Scientist: The binder covers a patch of strands and loops, mixing aromatic, polar and charged side chains, on a choice-of-anchor J domain-containing protein from the Chryseobacterium group.

The target is: PYQVNADFDNERCDGAVAPTILFSDEFGTTLNATNWTAVSVTGAQVWKTSNQGTGSNYYAVMNGFANGSNENEDWLISKEIDLNGYSQFNLTFDSDVRYNGTVLKAFVTDNYSGDPTTTTWTQLSATFDTNSGAFGFVNSGNVSLNSFAGKKVRIAFKYVSTTSAANTWEIDNVKVKAKP

The starting minibinder is: MKVKASAILHDLETGEEFPAENVKYLIDANGKSYVQAVVTVPKGKYSDEDVNKVSLKVELEIDGVVTYKDIRELDLFTQEVNGKTVLNIQAYV

A model of the two together, with the target as the first chain:
């Protein structure tokens, strides 16, 4: 009932040090403004939260379909996360996609300008869901942030849609963990 | 392929029905078929959380062959526009 996280694979079975959680958001009924800034560069649709009628399991969602497919560029940008004091850092998250459209992208920066279009971002390599025709979250894998050790960073997800196609992307269980 | 599509939103509890607009039939990159539809209802009648209280009845004519589907697994996104609630619906067929 608890397998997944508490002692996870490391279940410390080998004496390894448990990771420290530097950032975690499993999302609730509204997008937590302490943790996230949603920025719409183009279009009228914005990141929000939803449970798709499940009652309790909320996630962040971006969907450019509103009376047709719409052009959107929308960013979901984290609060500042301090990567001092440790040498190893991993981002993990879950993602789900349905319908035709572009692939969601994840980024990191150590120098957020206040405007995602003028910020220099480093694109992160993560596993994203590839649309199986059904709702189902896929884990990103361990996404290293080690090249940003000693920095204060922000993580971002960038959604893009066009008037030809607007898919639905969901993100959940965003965590940044650190180890010595 | 020649496709005509229409749809009606159906309230599973009350039986109330609302016609859909801008109904489109699409095929995704994996070959799966889905529909898009827009339904306007009175302000506040449904929210995103009411997705399990409605179904979408779809009539598809593909190359002259008519089929009917009553789809319960919907993606529903609502917005308030000019004193009405607009339901933006996508669903695999």
């Amino acid at each position: 009932p608890y397998q997944v996280n508490a002692d996870f694979d490391n279940e410390r079975c080998d004496g390894a040090v448990a990771p420290t959680i530097l950032f975690s958001d499993e999302f609730g009924t509204t997008l937590n403004a302490t943790n996230w800034t949603a920025v719409s560069v183009t279009g009228a649709q914005v990141w929000k939260t939803s449970n798709q009628g499940t009652g309790s399991n909320y996630y962040a969602v971006m969907n450019g379909f509103a009376n047709g497919s719409n052009e959107n560029e929308d960013w979901l940008i984290s609060k500042e996360i301090d990567l001092n004091g440790y040498s190893q850092f991993n981002l993990t998250f879950d993602s789900d996609v349905r319908y035709n459209g572009t692939v969601l992208k994840a980024f990191v920066t150590d120098n957020y300008s206040g405007d995602p279009t003028t910020t220099t971002w480093t694109q992160l390599s993560a596993t994203f869901d590839t649309n199986s025709g059904a709702f189902g979250f896929v884990n990103s894998g361990n996404v290293s942030l080690n090249s940003f050790a000693g920095k204060k960073v922000r993580i971002a997800f960038k959604y893009v849609s066009t008037t030809s196609a607007a898919n639905t992307w969901e993100i959940d269980n965003v965590k940044v963990k650190a180890k010595p | 392929m020649k496709v005509k599509a229409s749809a009606i939103l159906h309230d599973l509890e009350t039986g109330e029905e609302f016609p859909a607009e801008n109904v489109k039939y699409l095929i995704d990159a994996n070959g799966k078929s889905y529909v898009q539809a827009v339904v306007t209802v009175p302000k506040g009648k449904y929210s995103d959380e009411d997705v399990n209280k409605v179904s979408l009845k779809v009539e598809l004519e593909i190359d002259g062959v008519v089929t009917y589907k009553d789809i319960r697994e919907l993606d529903l996104f609502t917005q308030e526009v000019n004193g009405k609630t607009v339901l933006n619906i996508q669903a695999y067929v």

Colleague: Every structure and binding outcome here comes from computation, not experiment. Each mutant is built on the best design so far, the incumbent, and compared with it.

Scientist: Binder N88 lies against target F65 and A66 and hydrogen-bonds to the N67 backbone. What does N88V do?

Colleague: It is predicted to weaken binding. The mutant cannot be placed reliably, so its contacts are unknown; valine's branched shape may suit this spot poorly.

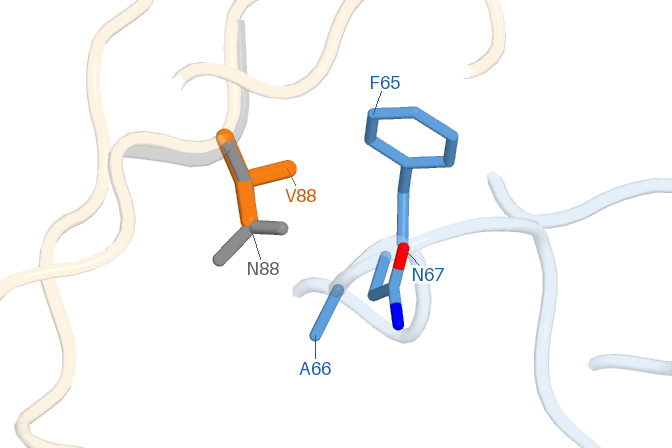
N88V beside target F65, A66 and N67, with the old side chain gray, the new orange and target residues blue. Dashes in these pictures mark polar contacts in a single prediction; some don't hold up in repeat predictions, and the text doesn't count them.

Scientist: What about Y34W/Q90L/Y92M? All three original residues touch target Y99. Binder Y34 also hydrogen-bonds to target N100, Q90 meets target F65, and Y92 meets target R98 and G133.

Colleague: Predicted binding is greatly reduced, and no dependable complex emerges. Losing polar groups and fit around target Y99 could explain it, but no single mutation can be blamed.

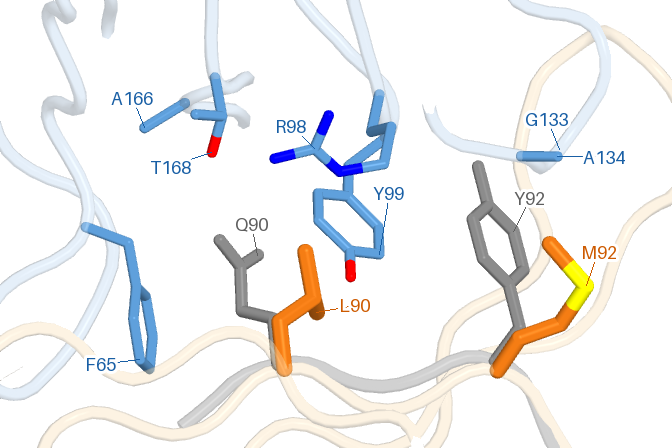
Q90L and Y92M overlaid on the incumbent's pose, with target F65, R98, Y99 and G133.

Scientist: Binder I27 hydrogen-bonds through its backbone to target N100. How does I27G fare?

Colleague: It is predicted to be neutral, so isoleucine stays. Glycine keeps the bond, which needs no side chain.

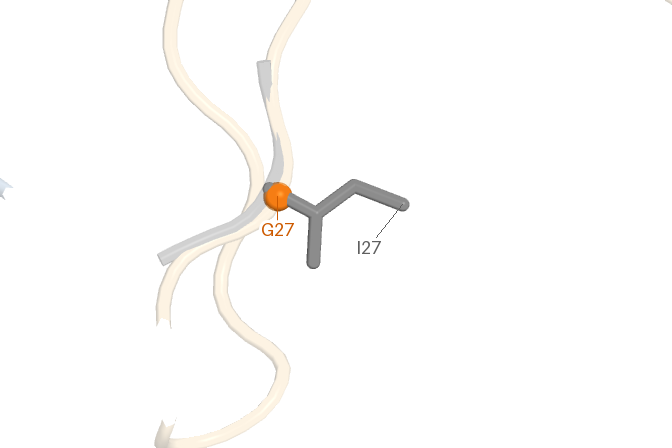
I27G in the binder.

Scientist: And Y92E? The tyrosine rests against target R98, Y99 and G133 and hydrogen-bonds to the Y99 backbone.

Colleague: That comes out far behind in the prediction, without a trustworthy placement. A negative charge near target R98 apparently cannot replace the ring's broad surface and its hydroxyl.

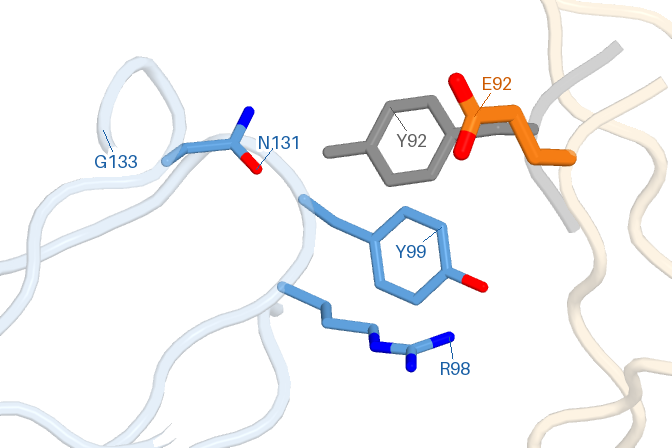
Y92E with target R98, Y99, N131 and G133.

Scientist: Back to binder N88, against target F65 and A66 and bonded to N67. What happens with N88P?

Colleague: Predicted binding is unchanged, and the incumbent stands. Proline keeps the packing without the hydrogen bond, while binder V38 gains target F65, and binder F77 gains target Q45 and V61. The bond seems dispensable, so valine's problem may have been shape.

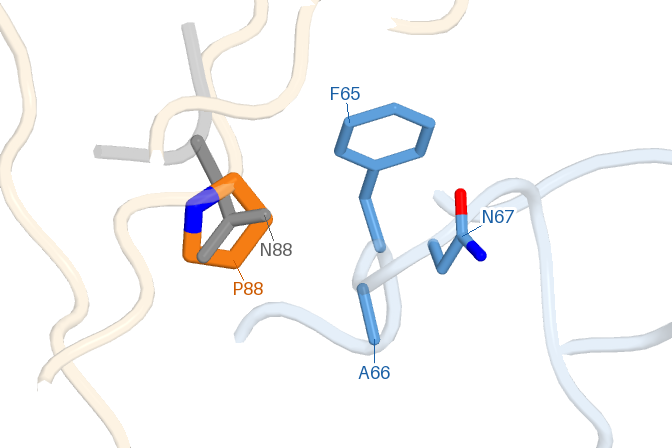
N88P with target F65, A66 and N67.

Scientist: Binder E49 hydrogen-bonds to target Y58. What about shortening it with E49D?

Colleague: The prediction is about level, so glutamate remains. Aspartate loses that bond and only grazes target N51, suggesting the bond contributes little.

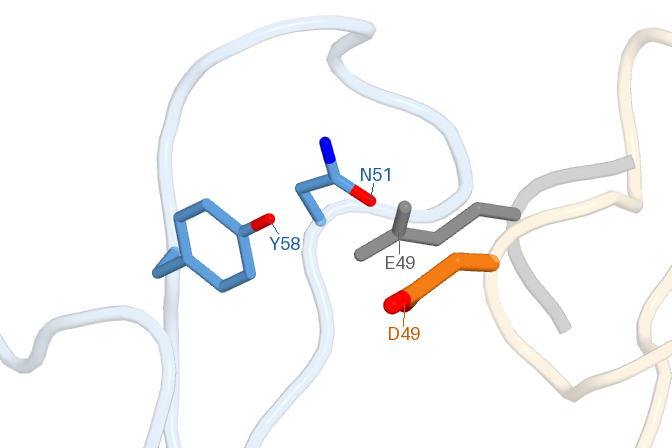
E49D with target N51 and Y58.

Scientist: Binder Q36 sits on a strand against target F65. How does Q36L do?

Colleague: The modelled interaction gets weaker, and the binding arrangement is uncertain. Leucine often suits an aromatic neighbour, but glutamine's reach or polar tip may matter here.

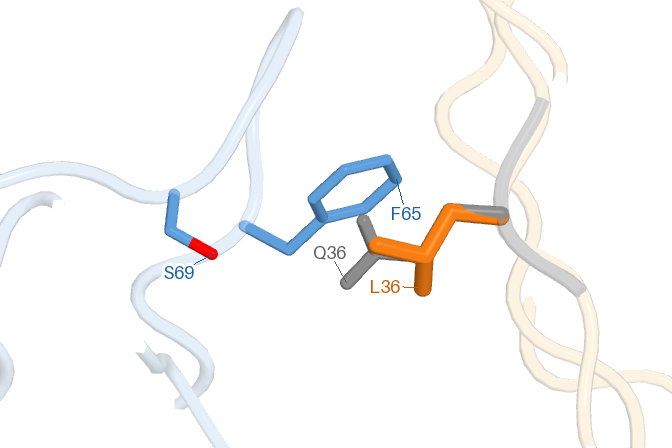
Q36L with target F65 and S69.

Scientist: Consider N30G/E49Y/N88D. Binder N30 brushes target T130 and N131, E49 bonds to target Y58, and N88 contacts target F65, A66 and N67.

Colleague: The combination is predicted to be strongly deleterious. With no reliable complex, I cannot separate the effects of loop flexibility, added bulk and altered charge.

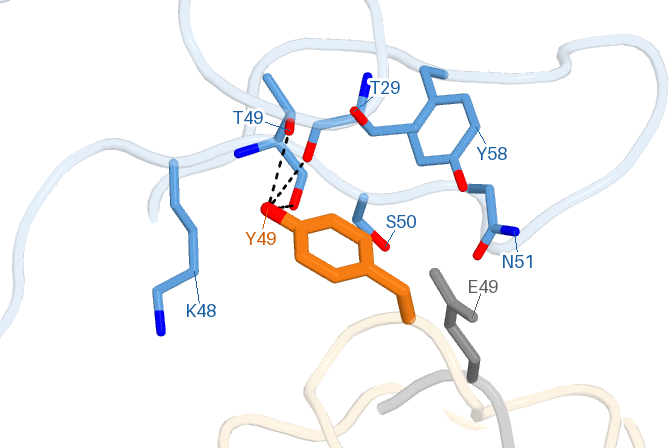
E49Y with target K48, S50, N51 and Y58.

Scientist: What if binder Q36, on target F65, takes Q36V?

Colleague: Predicted binding is sharply reduced, with no credible placement. Together with leucine, this suggests that a shorter, branched hydrocarbon is a poor substitute for glutamine here.

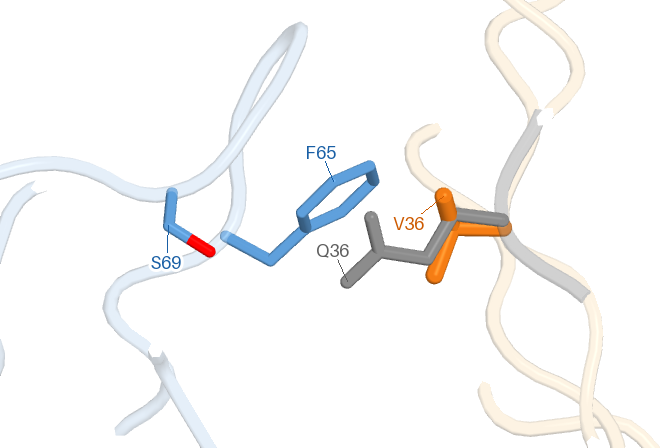
Q36V with target F65 and S69.

Scientist: Binder F77 leans on target K48 from a strand. What does F77R do?

Colleague: It comes out behind in the prediction. Arginine contacts target Q45 and K48 and hydrogen-bonds to the N63 backbone, but repulsion from that lysine probably outweighs the gains.

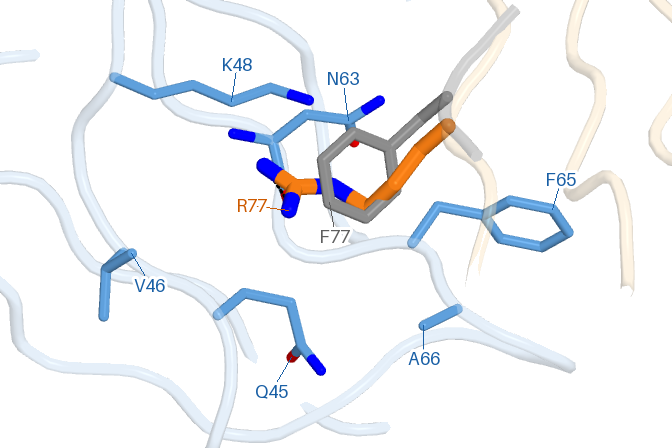
F77R with target Q45, K48 and N63.

Scientist: Binder L74, in a loop, only skims target Q52. And L74A?

Colleague: It is predicted to be neutral and is not kept. Alanine has no persistent target contact, and binder D75 no longer sits near the like-charged target E170. Leucine's bulk seems to add little.

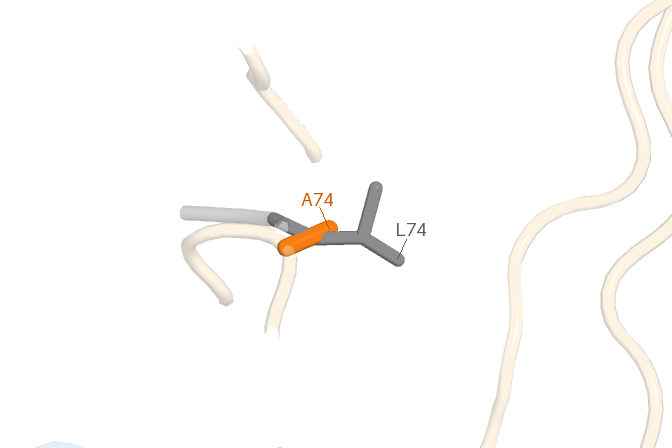
L74A in the binder.

Scientist: How about L74K, replacing that same light touch on target Q52?

Colleague: This is predicted to strengthen binding and becomes the incumbent. Lysine merely brushes target Q52, Y99 and F135, but binder E73 and D75 now pack against target F135, and binder Y34 against target N100. The benefit may be indirect, through how the loop settles.

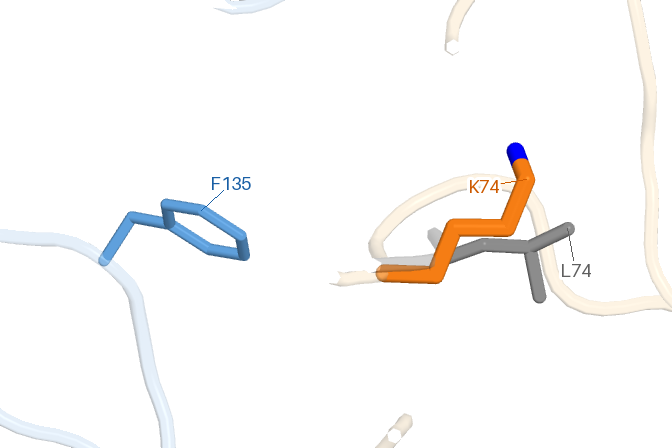
L74K with target F135.

Scientist: Now V38A/K74F/N88Q. Binder V38 rests on target N67, K74 brushes target Q52, Y99 and F135, and N88 contacts target F65, A66 and N67.

Colleague: The modelled interaction gets much weaker. Glutamine retains asparagine's contacts, but alanine scarcely reaches target N67 and phenylalanine only grazes target Q52. Hydrogen bonds to Q52 rearrange, binder D75 loses target F135, and binder F77 loses target V61. Looser packing may be responsible, though no mutation is isolated.

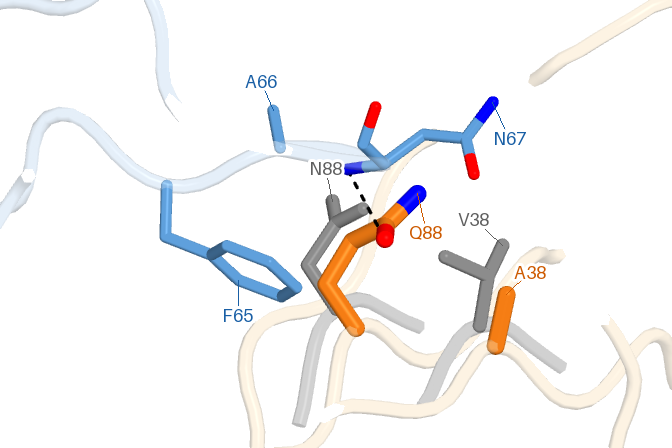
N88Q and V38A with target F65, A66 and N67.

Scientist: What of L26E/E61D/E73R? Binder L26 and E61 are strand residues without lasting target contacts, while loop residue E73 lies against target F135.

Colleague: Predicted binding is improved, and all three join L74K in the incumbent. Arginine stays against target F135, and binder Q90 gains a hydrogen bond to the target A166 backbone. A cation can interact favorably with an aromatic ring, but the credit belongs to the set.

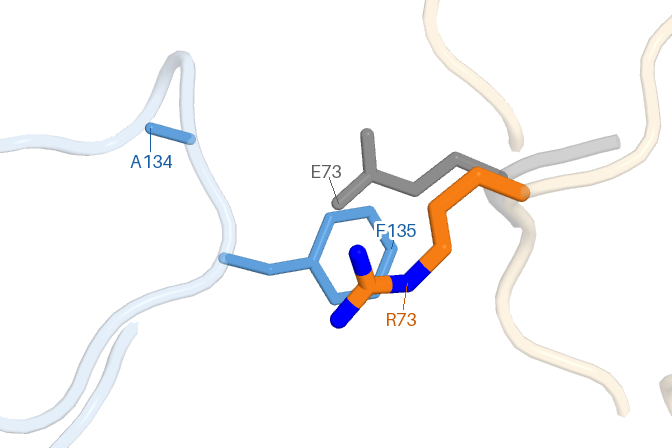
E73R with target A134 and F135.

Scientist: Binder I71, on a strand, has no stable contact with the target. Does I71V matter?

Colleague: Predicted binding is essentially unchanged, so isoleucine stays. Valine makes no lasting contact either, which probably explains it.

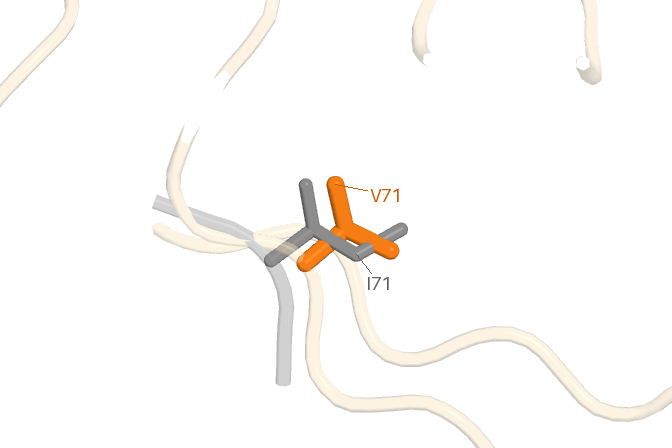
I71V in the binder.

Scientist: Binder V51 sits in a loop against target Q52. What does V51N do?

Colleague: It is predicted to be beneficial and is kept. Asparagine preserves the packing and adds a hydrogen bond to target Q52, so pairing the amides is a plausible reason. Binder F77 now meets that glutamine too.

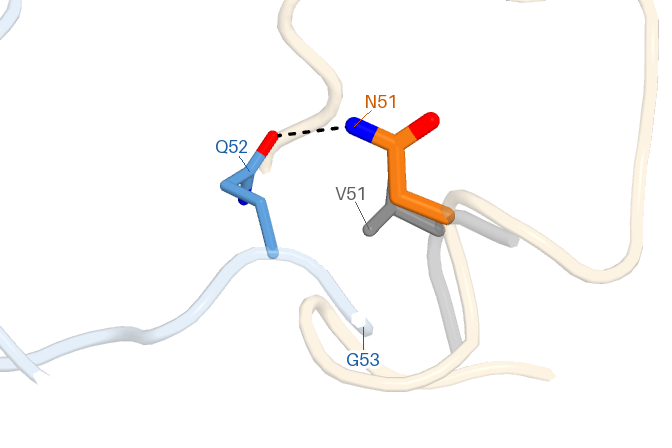
V51N with target Q52 and G53.

Scientist: Which design is best overall?

Colleague: The one carrying L26E/V51N/E61D/E73R/L74K. It comes out far ahead of the start in the prediction, with a confidently modelled interface.

Its sequence is: MKVKASAILHDLETGEEFPAENVKYEIDANGKSYVQAVVTVPKGKYSDEDNNKVSLKVELDIDGVVTYKDIRRKDLFTQEVNGKTVLNIQAYV

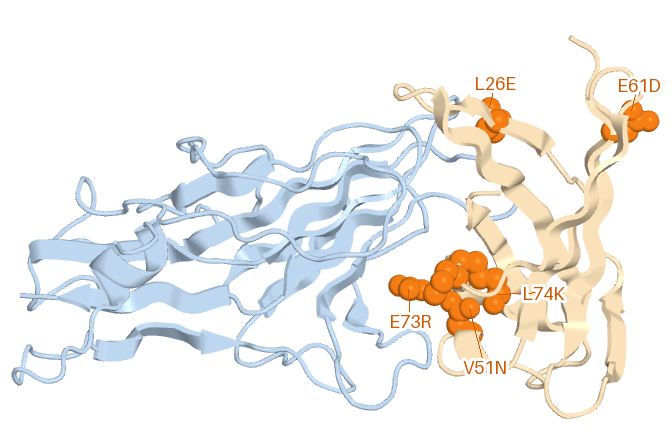
The whole final complex, with the target pale blue, the binder pale orange and side chains that differ from the start as orange spheres.

Scientist: So what does this target want from a binder?

Colleague: The predictions favor keeping binder Y34, Q90 and Y92 around target Y99 and N100, where they combine packing with hydrogen bonds, although only Y92 is tested alone. Against target F65, they favor glutamine at binder position 36 and accept asparagine or proline at 88. Binder D48 and D75 form salt bridges with target K48 and R98 respectively, but their importance is untested.

The predicted gains come from asparagine at binder 51, facing target Q52, lysine at 74, and the set that puts arginine at 73 beside target F135. The predictions argue against glutamate at binder 92, leucine or valine at 36, valine at 88, and trading the phenylalanine at 77 for a positive charge next to target K48.